The starting design is a helical minibinder of 98 residues that lays its first two helices against a largely helical surface of Enhancer of translation termination 1 (ETT1) from Yarrowia lipolytica.

Target sequence: MAKRPLGLNKANKSKKKKLDSAEKAEKAVAKEISPENDESAEPAPALTLDADEEDDMGQLESLYKNWTSSERDSPRILHGVVHECDSLLQKAKGEGLPARFHEIYAASLLDLAEFADKKKPVKKKKVKSDDVAPETSDMFVDAALERVETGLEQYPEDAGLLFVKSRALKQDIDEKMSAVSKEERKETAKKMISQLNKILEVFKLAQKHASTVTPAQLDVVEELIELSGALESVVKQSDISETTLVACEKFYNEILASEKDENTVKKAHRGVGTCKMIVADSLLDLLDDDDEDNDDTVELAKKNLKAAIEHFQKSETDEDGEFMVTLAETMIQYGNLFETESDDQKKWYGEAVKRLRQAQRLGVGKYDEMILELEDD

Starting binder sequence: SKERIRELIKKLLKLLERIEQLAEKIEELAKEGDPETVRELALKIQELEYRLMLLAFKILRLKRHGSPEEVEELEQEIERLEDEIQKLEEELEQLSKE

A model of the two together, with the target as the first chain:
Amino acid sequence: MAKRPLGLNKANKSKKKKLDSAEKAEKAVAKEISPENDESAEPAPALTLDADEEDDMGQLESLYKNWTSSERDSPRILHGVVHECDSLLQKAKGEGLPARFHEIYAASLLDLAEFADKKKPVKKKKVKSDDVAPETSDMFVDAALERVETGLEQYPEDAGLLFVKSRALKQDIDEKMSAVSKEERKETAKKMISQLNKILEVFKLAQKHASTVTPAQLDVVEELIELSGALESVVKQSDISETTLVACEKFYNEILASEKDENTVKKAHRGVGTCKMIVADSLLDLLDDDDEDNDDTVELAKKNLKAAIEHFQKSETDEDGEFMVTLAETMIQYGNLFETESDDQKKWYGEAVKRLRQAQRLGVGKYDEMILELEDD
Amino acid sequence: SKERIRELIKKLLKLLERIEQLAEKIEELAKEGDPETVRELALKIQELEYRLMLLAFKILRLKRHGSPEEVEELEQEIERLEDEIQKLEEELEQLSKE
Repeated sequence: MAKRPLGLNKANKSKKKKLDSAEKAEKAVAKEISPENDESAEPAPALTLDADEEDDMGQLESLYKNWTSSERDSPRILHGVVHECDSLLQKAKGEGLPARFHEIYAASLLDLAEFADKKKPVKKKKVKSDDVAPETSDMFVDAALERVETGLEQYPEDAGLLFVKSRALKQDIDEKMSAVSKEERKETAKKMISQLNKILEVFKLAQKHASTVTPAQLDVVEELIELSGALESVVKQSDISETTLVACEKFYNEILASEKDENTVKKAHRGVGTCKMIVADSLLDLLDDDDEDNDDTVELAKKNLKAAIEHFQKSETDEDGEFMVTLAETMIQYGNLFETESDDQKKWYGEAVKRLRQAQRLGVGKYDEMILELEDD
Repeated sequence: SKERIRELIKKLLKLLERIEQLAEKIEELAKEGDPETVRELALKIQELEYRLMLLAFKILRLKRHGSPEEVEELEQEIERLEDEIQKLEEELEQLSKE
């Protein structure tokens, strides 16, 4: 009796973060470090900065805004930002630059890591970044961590630097895990698990010193959830992901209790919903085909999926087709737990179909075959 | 010990239902209650929910390999959580009389 209808659990886990890293690496390799230069339209005569010293940070902010407001697919903009940061650093001769300078510099280096080649597992490390520009993604992450620590020496409580540090520490784990041999992977993953709590503590410290938390800053918390699951699969320890899920869900609920910004609140609702959905998936993975007590475990999973749907609905917008797919997949998982052809199953499959159709109208995915299955009595 | 684990799961489900009822009452209090008190109660309830869910994972994993000592530890933790939930129910009941 097939399992049906559609357990897209694995697809659900991976759909959100689909970025083909090989494709990004190919696009980024040519440019990230060497100023082989080409001067294609840069305002290379940053003489504007030289002519207006009081506006040095204004020029840097403007360059960085060009990146953050773009589609973020051109590393040339980032190279321009980093070049300007290098210029300002030389001009200051070690005199105090503001915390925002260090923040932009480190964030830009982290963004460049996404365009760089992945390092093969070789241990011959080069020296510090002051002599050699970063060439691989791990070198960009290392350079960003050095920049953040330099900034934190002068501004130990700066929220912007602390947010970037949490992001850099998370990316550093990814780089270390991708660089180790198969024999070392389990031991390395165990070591990285102890770093997960540090990352969340750095993020909480940033929040303490911030007037608000932005939706983009919350991305790190979601990434911690995903990273804990990945590390658990390597180490085979059953409680790693559960501990991180609890800490992250608790944090999202603290955001919901204190924050007023509509977009941050919606993102926190999505965070709680994601945690609840993962808990339900983990509960359902514990089902034993021979166990008479599966009904209680299924009931527990249903409570979590219902709560996830409720939180997701509080964050729903008419314009986010990828999220409509996430919500629809959660509704399908919930519907799967009711009796076949029951009124409740049909209701939740119908709610999912509405979202899948809307996502298609927004250009996100093609679901005609799945819709036919959900509507097929 | 298989029967003890079944009883733990059933008790956990009942505690989750009591938490849902507390959350509904807190939403009603939010209309007229002191905002800081309501926020503190909501956070306490969410903390209990998190601990119950962690306990649920532990109970379900023990169905396959649990020792009597591990089952007893889970029984004690459920009783502790039940006492905390009851205390919140009494606190909320007192506030609603105001």

On the binder's first helix, Ile9 and Leu13 rest against target Asp296. On the second, Gln46 and Tyr50 hydrogen-bond to target Asn253, while Phe57 lies against target Val279 and Leu283. Salt bridges flank these contacts. All structures and binding changes described here are computed predictions, with no measurement to confirm them.

## Position 9

What does phenylalanine in place of Ile9 do? Predicted binding is improved. Isoleucine touches target Asp296, whereas the larger ring also reaches Thr297, so broader packing may explain the gain. Contacts shift elsewhere too, with binder Phe57 picking up target Leu286. This variant becomes the reference, the best design so far, on which new variants are built and judged.

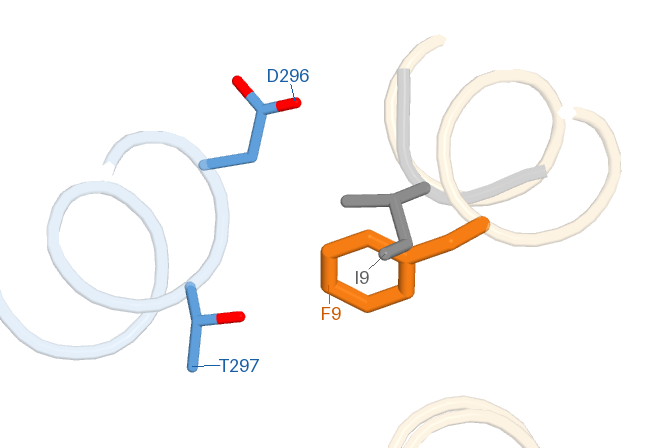
Phenylalanine (orange) in place of binder Ile9 (gray), with target Asp296 and Thr297 in blue. The close-ups each come from a single predicted structure, whose polar contacts are dashed; the discussion ignores those that don't recur across predictions.

## Positions 9 and 20

How about methionine in place of Phe9, with tyrosine in place of Glu20? Predicted binding is unchanged. Methionine keeps target Asp296 but gives up Thr297, while tyrosine leans on target Lys303, which the glutamate only grazes. The effects may offset each other, and the reference stays.

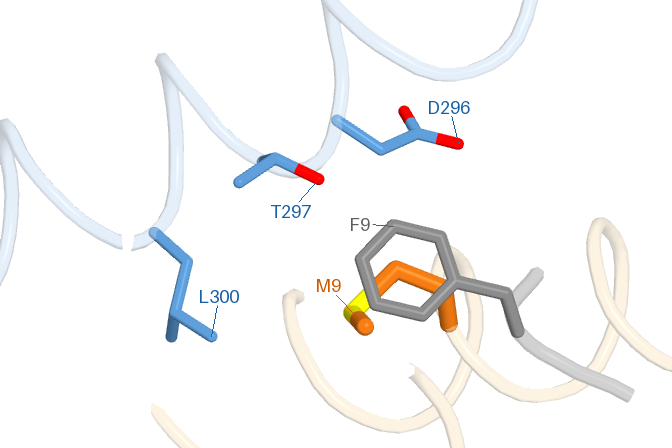
Methionine in place of binder Phe9, with target Asp296, Thr297 and Leu300.

## Positions 9 and 16

What if methionine in place of Phe9 comes with methionine in place of Leu16? The pair makes no appreciable difference to predicted binding. Met9 trades target Thr297 for Leu300, and position 16 goes from brushing Leu300 to resting on Lys303. Elsewhere, binder Arg61 loses its salt bridge to target Glu242. Neither substitution is kept.

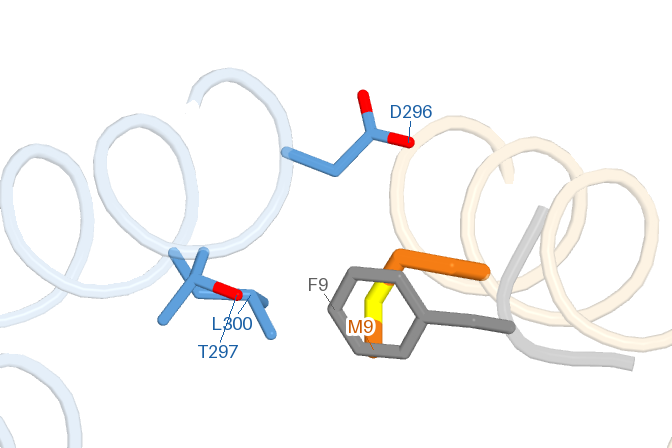
Methionine in place of binder Phe9, near target Asp296, Thr297 and Leu300.

## Positions 9 and 43

And methionine in place of Phe9 together with methionine in place of Leu43? This is predicted to improve binding slightly. Position 9 loses target Thr297, while on the second helix Met43 lightly touches target Glu254 and Ala257, where leucine has no lasting contact. Binder Leu60 picks up Thr297, perhaps making up for the missing ring. Neither substitution can be credited alone, and both enter the new reference.

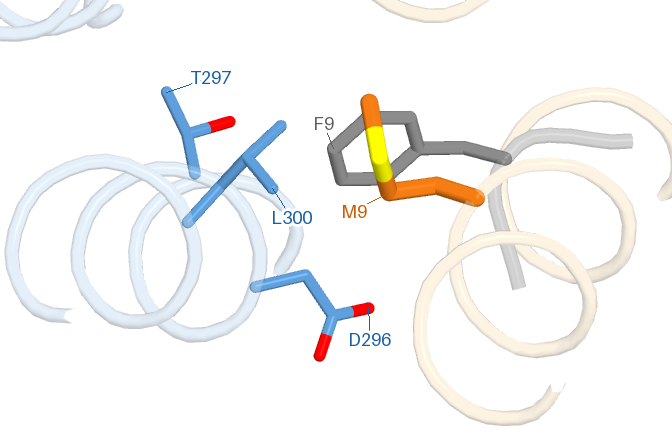
Methionine in place of binder Phe9, beside target Asp296, Thr297 and Leu300.

## Positions 13 and 43

What follows from isoleucine in place of Leu13 and leucine in place of Met43? Predicted binding stays level. Isoleucine holds target Asp296 and Leu300 but lets go of Glu299 and Lys303, while Leu43 sits more firmly on target Glu254 and Ala257. Packing seems to be redistributed without net benefit, and the reference stands.

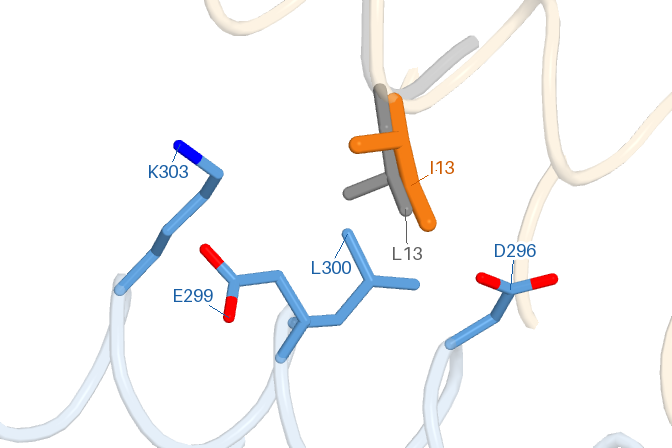
Isoleucine in place of binder Leu13, with target Asp296, Glu299, Leu300 and Lys303.

## Leucines at 9 and 43

How does the binder fare with leucine in place of both Met9 and Met43? Predicted binding is unchanged, so the methionines stay. Leu9 meets target Asp296 as methionine does, and Leu43 settles against target Glu254. Both sites appear to accept either of these similarly sized nonpolar side chains.

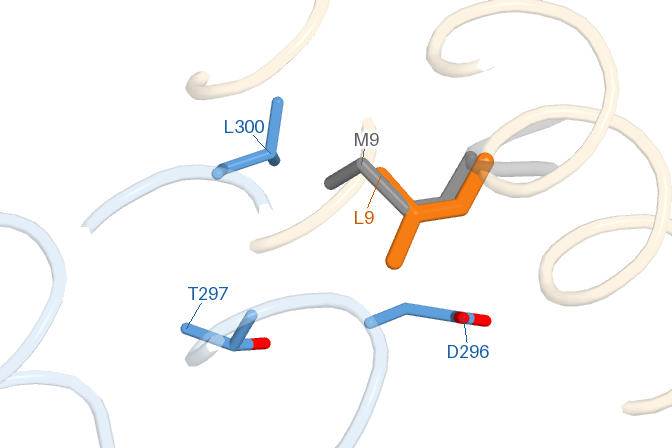
Leucine in place of binder Met9, with target Asp296, Thr297 and Leu300.

## Positions 43 and 54

What happens with leucine in place of Met43 and tyrosine in place of Leu54? The variant is predicted to bind about as well as the reference and is not kept. Leu54 rests on target Val246, whereas the longer tyrosine reaches Asp239 and hydrogen-bonds to its backbone. Leu43 contacts target Asn253, Glu254 and Ala257. These gains may be balanced by losses, including the salt bridge from binder Glu20 to target Lys303.

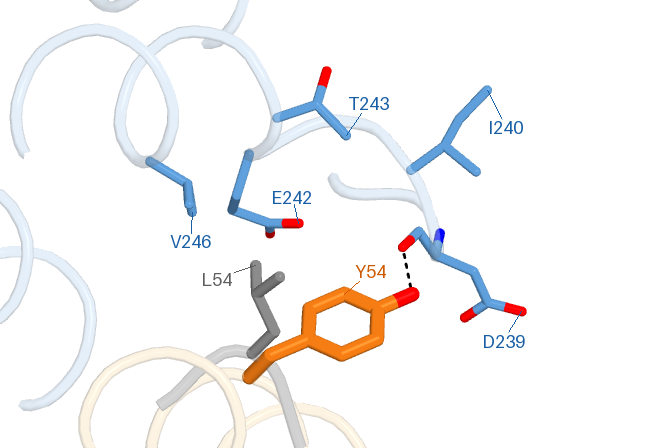
Tyrosine in place of binder Leu54, with target Asp239, Glu242, Thr243 and Val246.

## Positions 43 and 54 again

What about leucine in place of Met43 with isoleucine in place of Leu54? Predicted binding is slightly reduced, and the reference is retained. Leu43 makes the same contacts as in the preceding variant, and Ile54 still touches target Val246, but binder Tyr50 loses its own contact with that valine. Isoleucine branches close to the backbone and may disturb neighboring packing, though it is not tested alone.

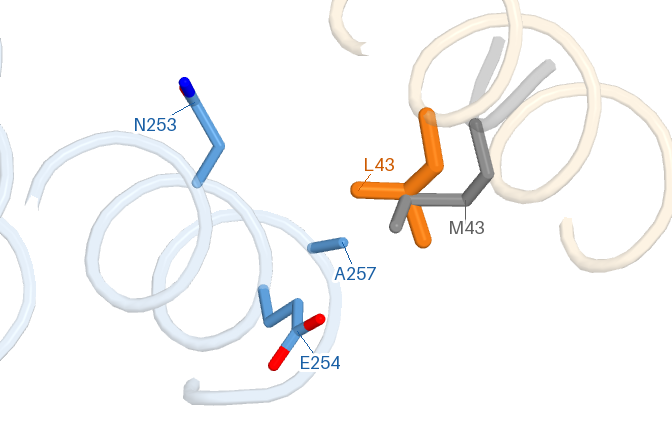
Leucine in place of binder Met43, with target Asn253, Glu254 and Ala257.

## Positions 43 and 60

Where do leucine in place of Met43 and isoleucine in place of Leu60 lead? They leave predicted binding essentially unchanged. Ile60 keeps leucine's contacts with target Leu286 and Thr297, suggesting that either shape fits. Leu43 lies against target Asn253 and Ala257, while binder Glu47 loses its salt bridge to target Lys250. Neither substitution is carried forward.

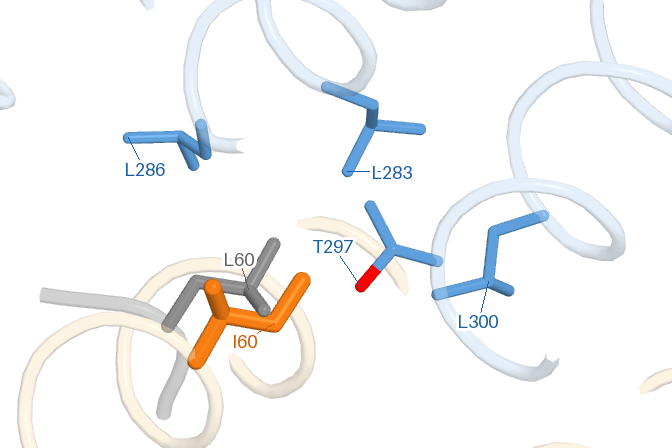
Isoleucine in place of binder Leu60, with target Leu283, Leu286, Thr297 and Leu300.

## Positions 2 and 46

What is the effect of histidine in place of Lys2 and serine in place of Gln46? Predicted binding is greatly improved, and this variant becomes the reference. His2 only skims target Asp293, where lysine has no stable contact. Gln46 lies against target Asn253, but the shorter serine hydrogen-bonds to the backbone of Lys250. Binder Glu47 also gains packing against Lys250, and binder Glu27 forms a salt bridge with target Lys314. A small polar residue at 46 may let the helices seat better, although this variant alone cannot separate the substitutions.

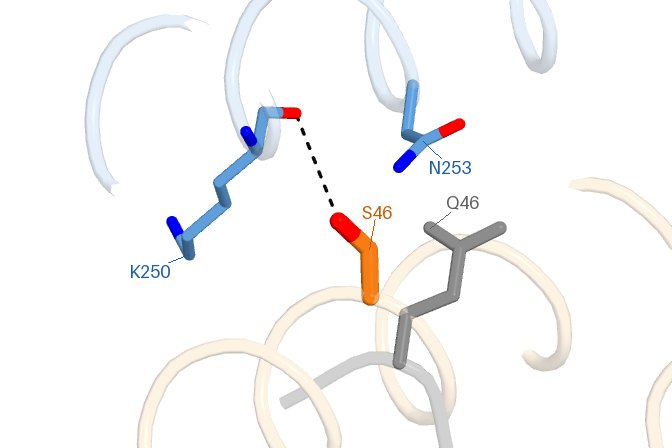
Serine in place of binder Gln46, with target Lys250 and Asn253.

## Positions 2 and 46 again

What comes of lysine in place of His2 and asparagine in place of Ser46? Predicted binding holds steady, and the reference stays. Lys2 merely brushes target Asp291 and Asp293. Asparagine preserves the hydrogen bond to the backbone of target Lys250 and adds one to Asn253. Since the gain survives without histidine, position 46 looks like its more probable source.

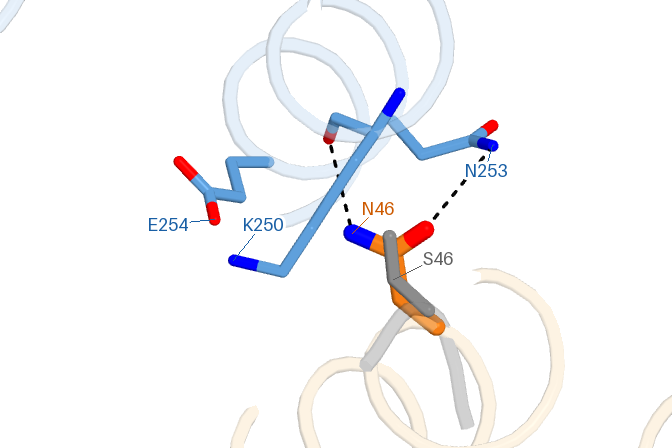
Asparagine in place of binder Ser46, with target Lys250, Asn253 and Glu254.

## Positions 2, 43 and 46

How do lysine in place of His2, leucine in place of Met43 and histidine in place of Ser46 work together? They are predicted to impair binding and are not kept. Lys2 makes no persistent contact, and Leu43 touches target Glu254 and Ala257 as methionine now does. His46 rests on target Asn253 without the backbone bond to Lys250, and binder Glu27 loses its salt bridge to target Lys314. Because the other substitutions are tolerated in earlier variants, the bulky ring at 46 is the likeliest cause.

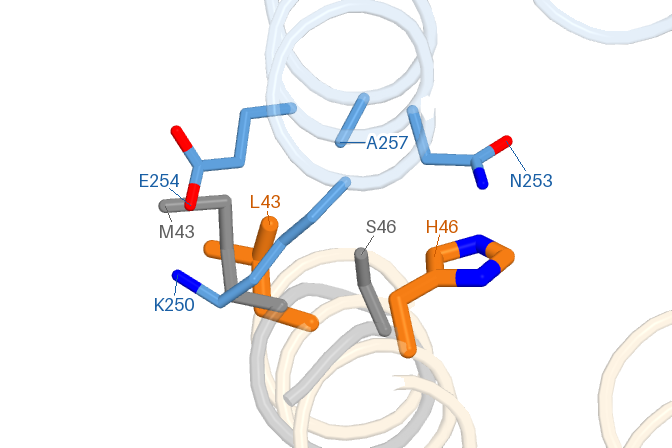
Leucine in place of binder Met43 and histidine in place of Ser46, with target Lys250, Asn253, Glu254 and Ala257.

## Position 46

What does asparagine in place of Ser46 do by itself? Predicted binding is unchanged, so serine stays. Asparagine again bonds to both the backbone of target Lys250 and to Asn253, while binder Glu47 loses its packing against Lys250. The backbone bond shared with serine seems to matter more than the added contacts. The outcome is the same with histidine or lysine at position 2, suggesting that site contributes little.

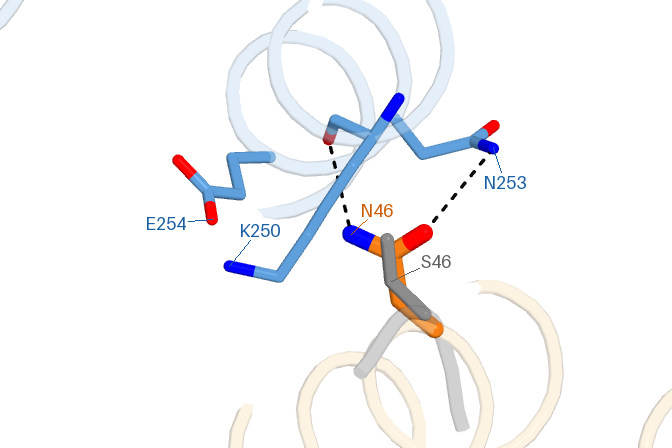
Asparagine in place of binder Ser46, near target Lys250, Asn253 and Glu254.

## Positions 2, 43 and 46 again

What results from lysine in place of His2, arginine in place of Met43 and glutamine in place of Ser46? Predicted binding is greatly reduced, and the reference stays. Position 2 still only grazes target Asp293. Arginine loses methionine's packing on target Glu254 and Ala257 and finds no steady partner, despite the nearby negative charge. Glutamine hydrogen-bonds to target Asn253 instead of the Lys250 backbone, and the salt bridge from binder Glu27 to target Lys314 disappears. This variant undoes the substitutions behind the earlier large gain, so arginine's own share is uncertain.

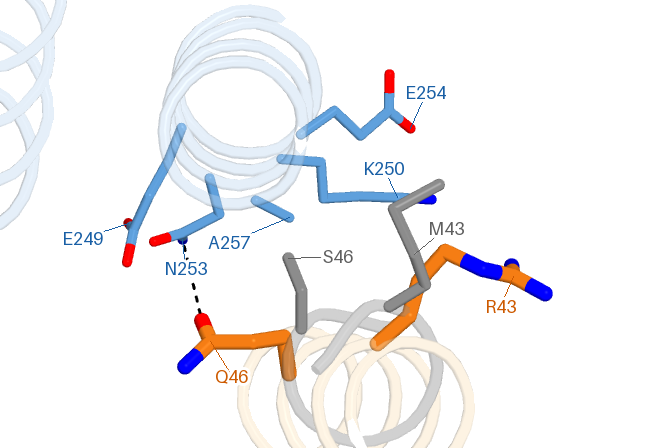
Glutamine in place of binder Ser46 and arginine in place of Met43, with target Lys250, Asn253, Glu254 and Ala257.

## What the target favors

The best design overall carries His2, Met9, Met43 and Ser46. Its predicted binding is greatly improved over the start, and its interface is modelled with confidence.

Final binder sequence: SHERIRELMKKLLKLLERIEQLAEKIEELAKEGDPETVRELAMKISELEYRLMLLAFKILRLKRHGSPEEVEELEQEIERLEDEIQKLEEELEQLSKE

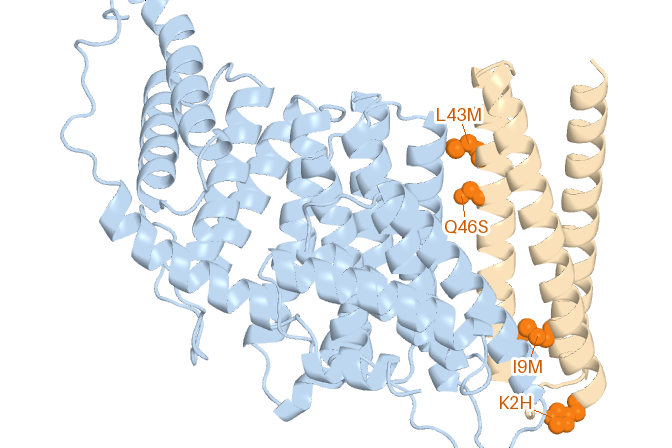
The final complex, with the target in pale blue, the binder in pale orange and side chains that differ from the start as orange spheres.

The predictions most clearly favor a small polar side chain at binder position 46, serine or asparagine, that can hydrogen-bond to the backbone of target Lys250. Methionine or leucine suits position 43. On the first helix, nonpolar residues at 9 and 13 cover the region around target Asp296 and Leu300. Phenylalanine is favored over isoleucine at 9, and methionine and leucine also serve in the combinations tried.

The rest of the modelled core uses large hydrophobic side chains. Binder Tyr50 and Met53 meet target Val246, Phe57 meets Val279, Leu283 and Leu286, and leucine or isoleucine at 60 meets Leu286 and Thr297. Around them, binder glutamates 17, 20, 27, 47 and 49 pair with target lysines, while binder Arg6, Lys10, Arg61, Lys63 and Arg64 pair with acidic residues. Most of these positions are never varied, so their roles rest on the modelled contacts alone.

The predictions argue against the larger glutamine or histidine at 46, both of which miss the backbone bond. With less certainty, since neither is tested alone, they also disfavor arginine at 43 and isoleucine at 54.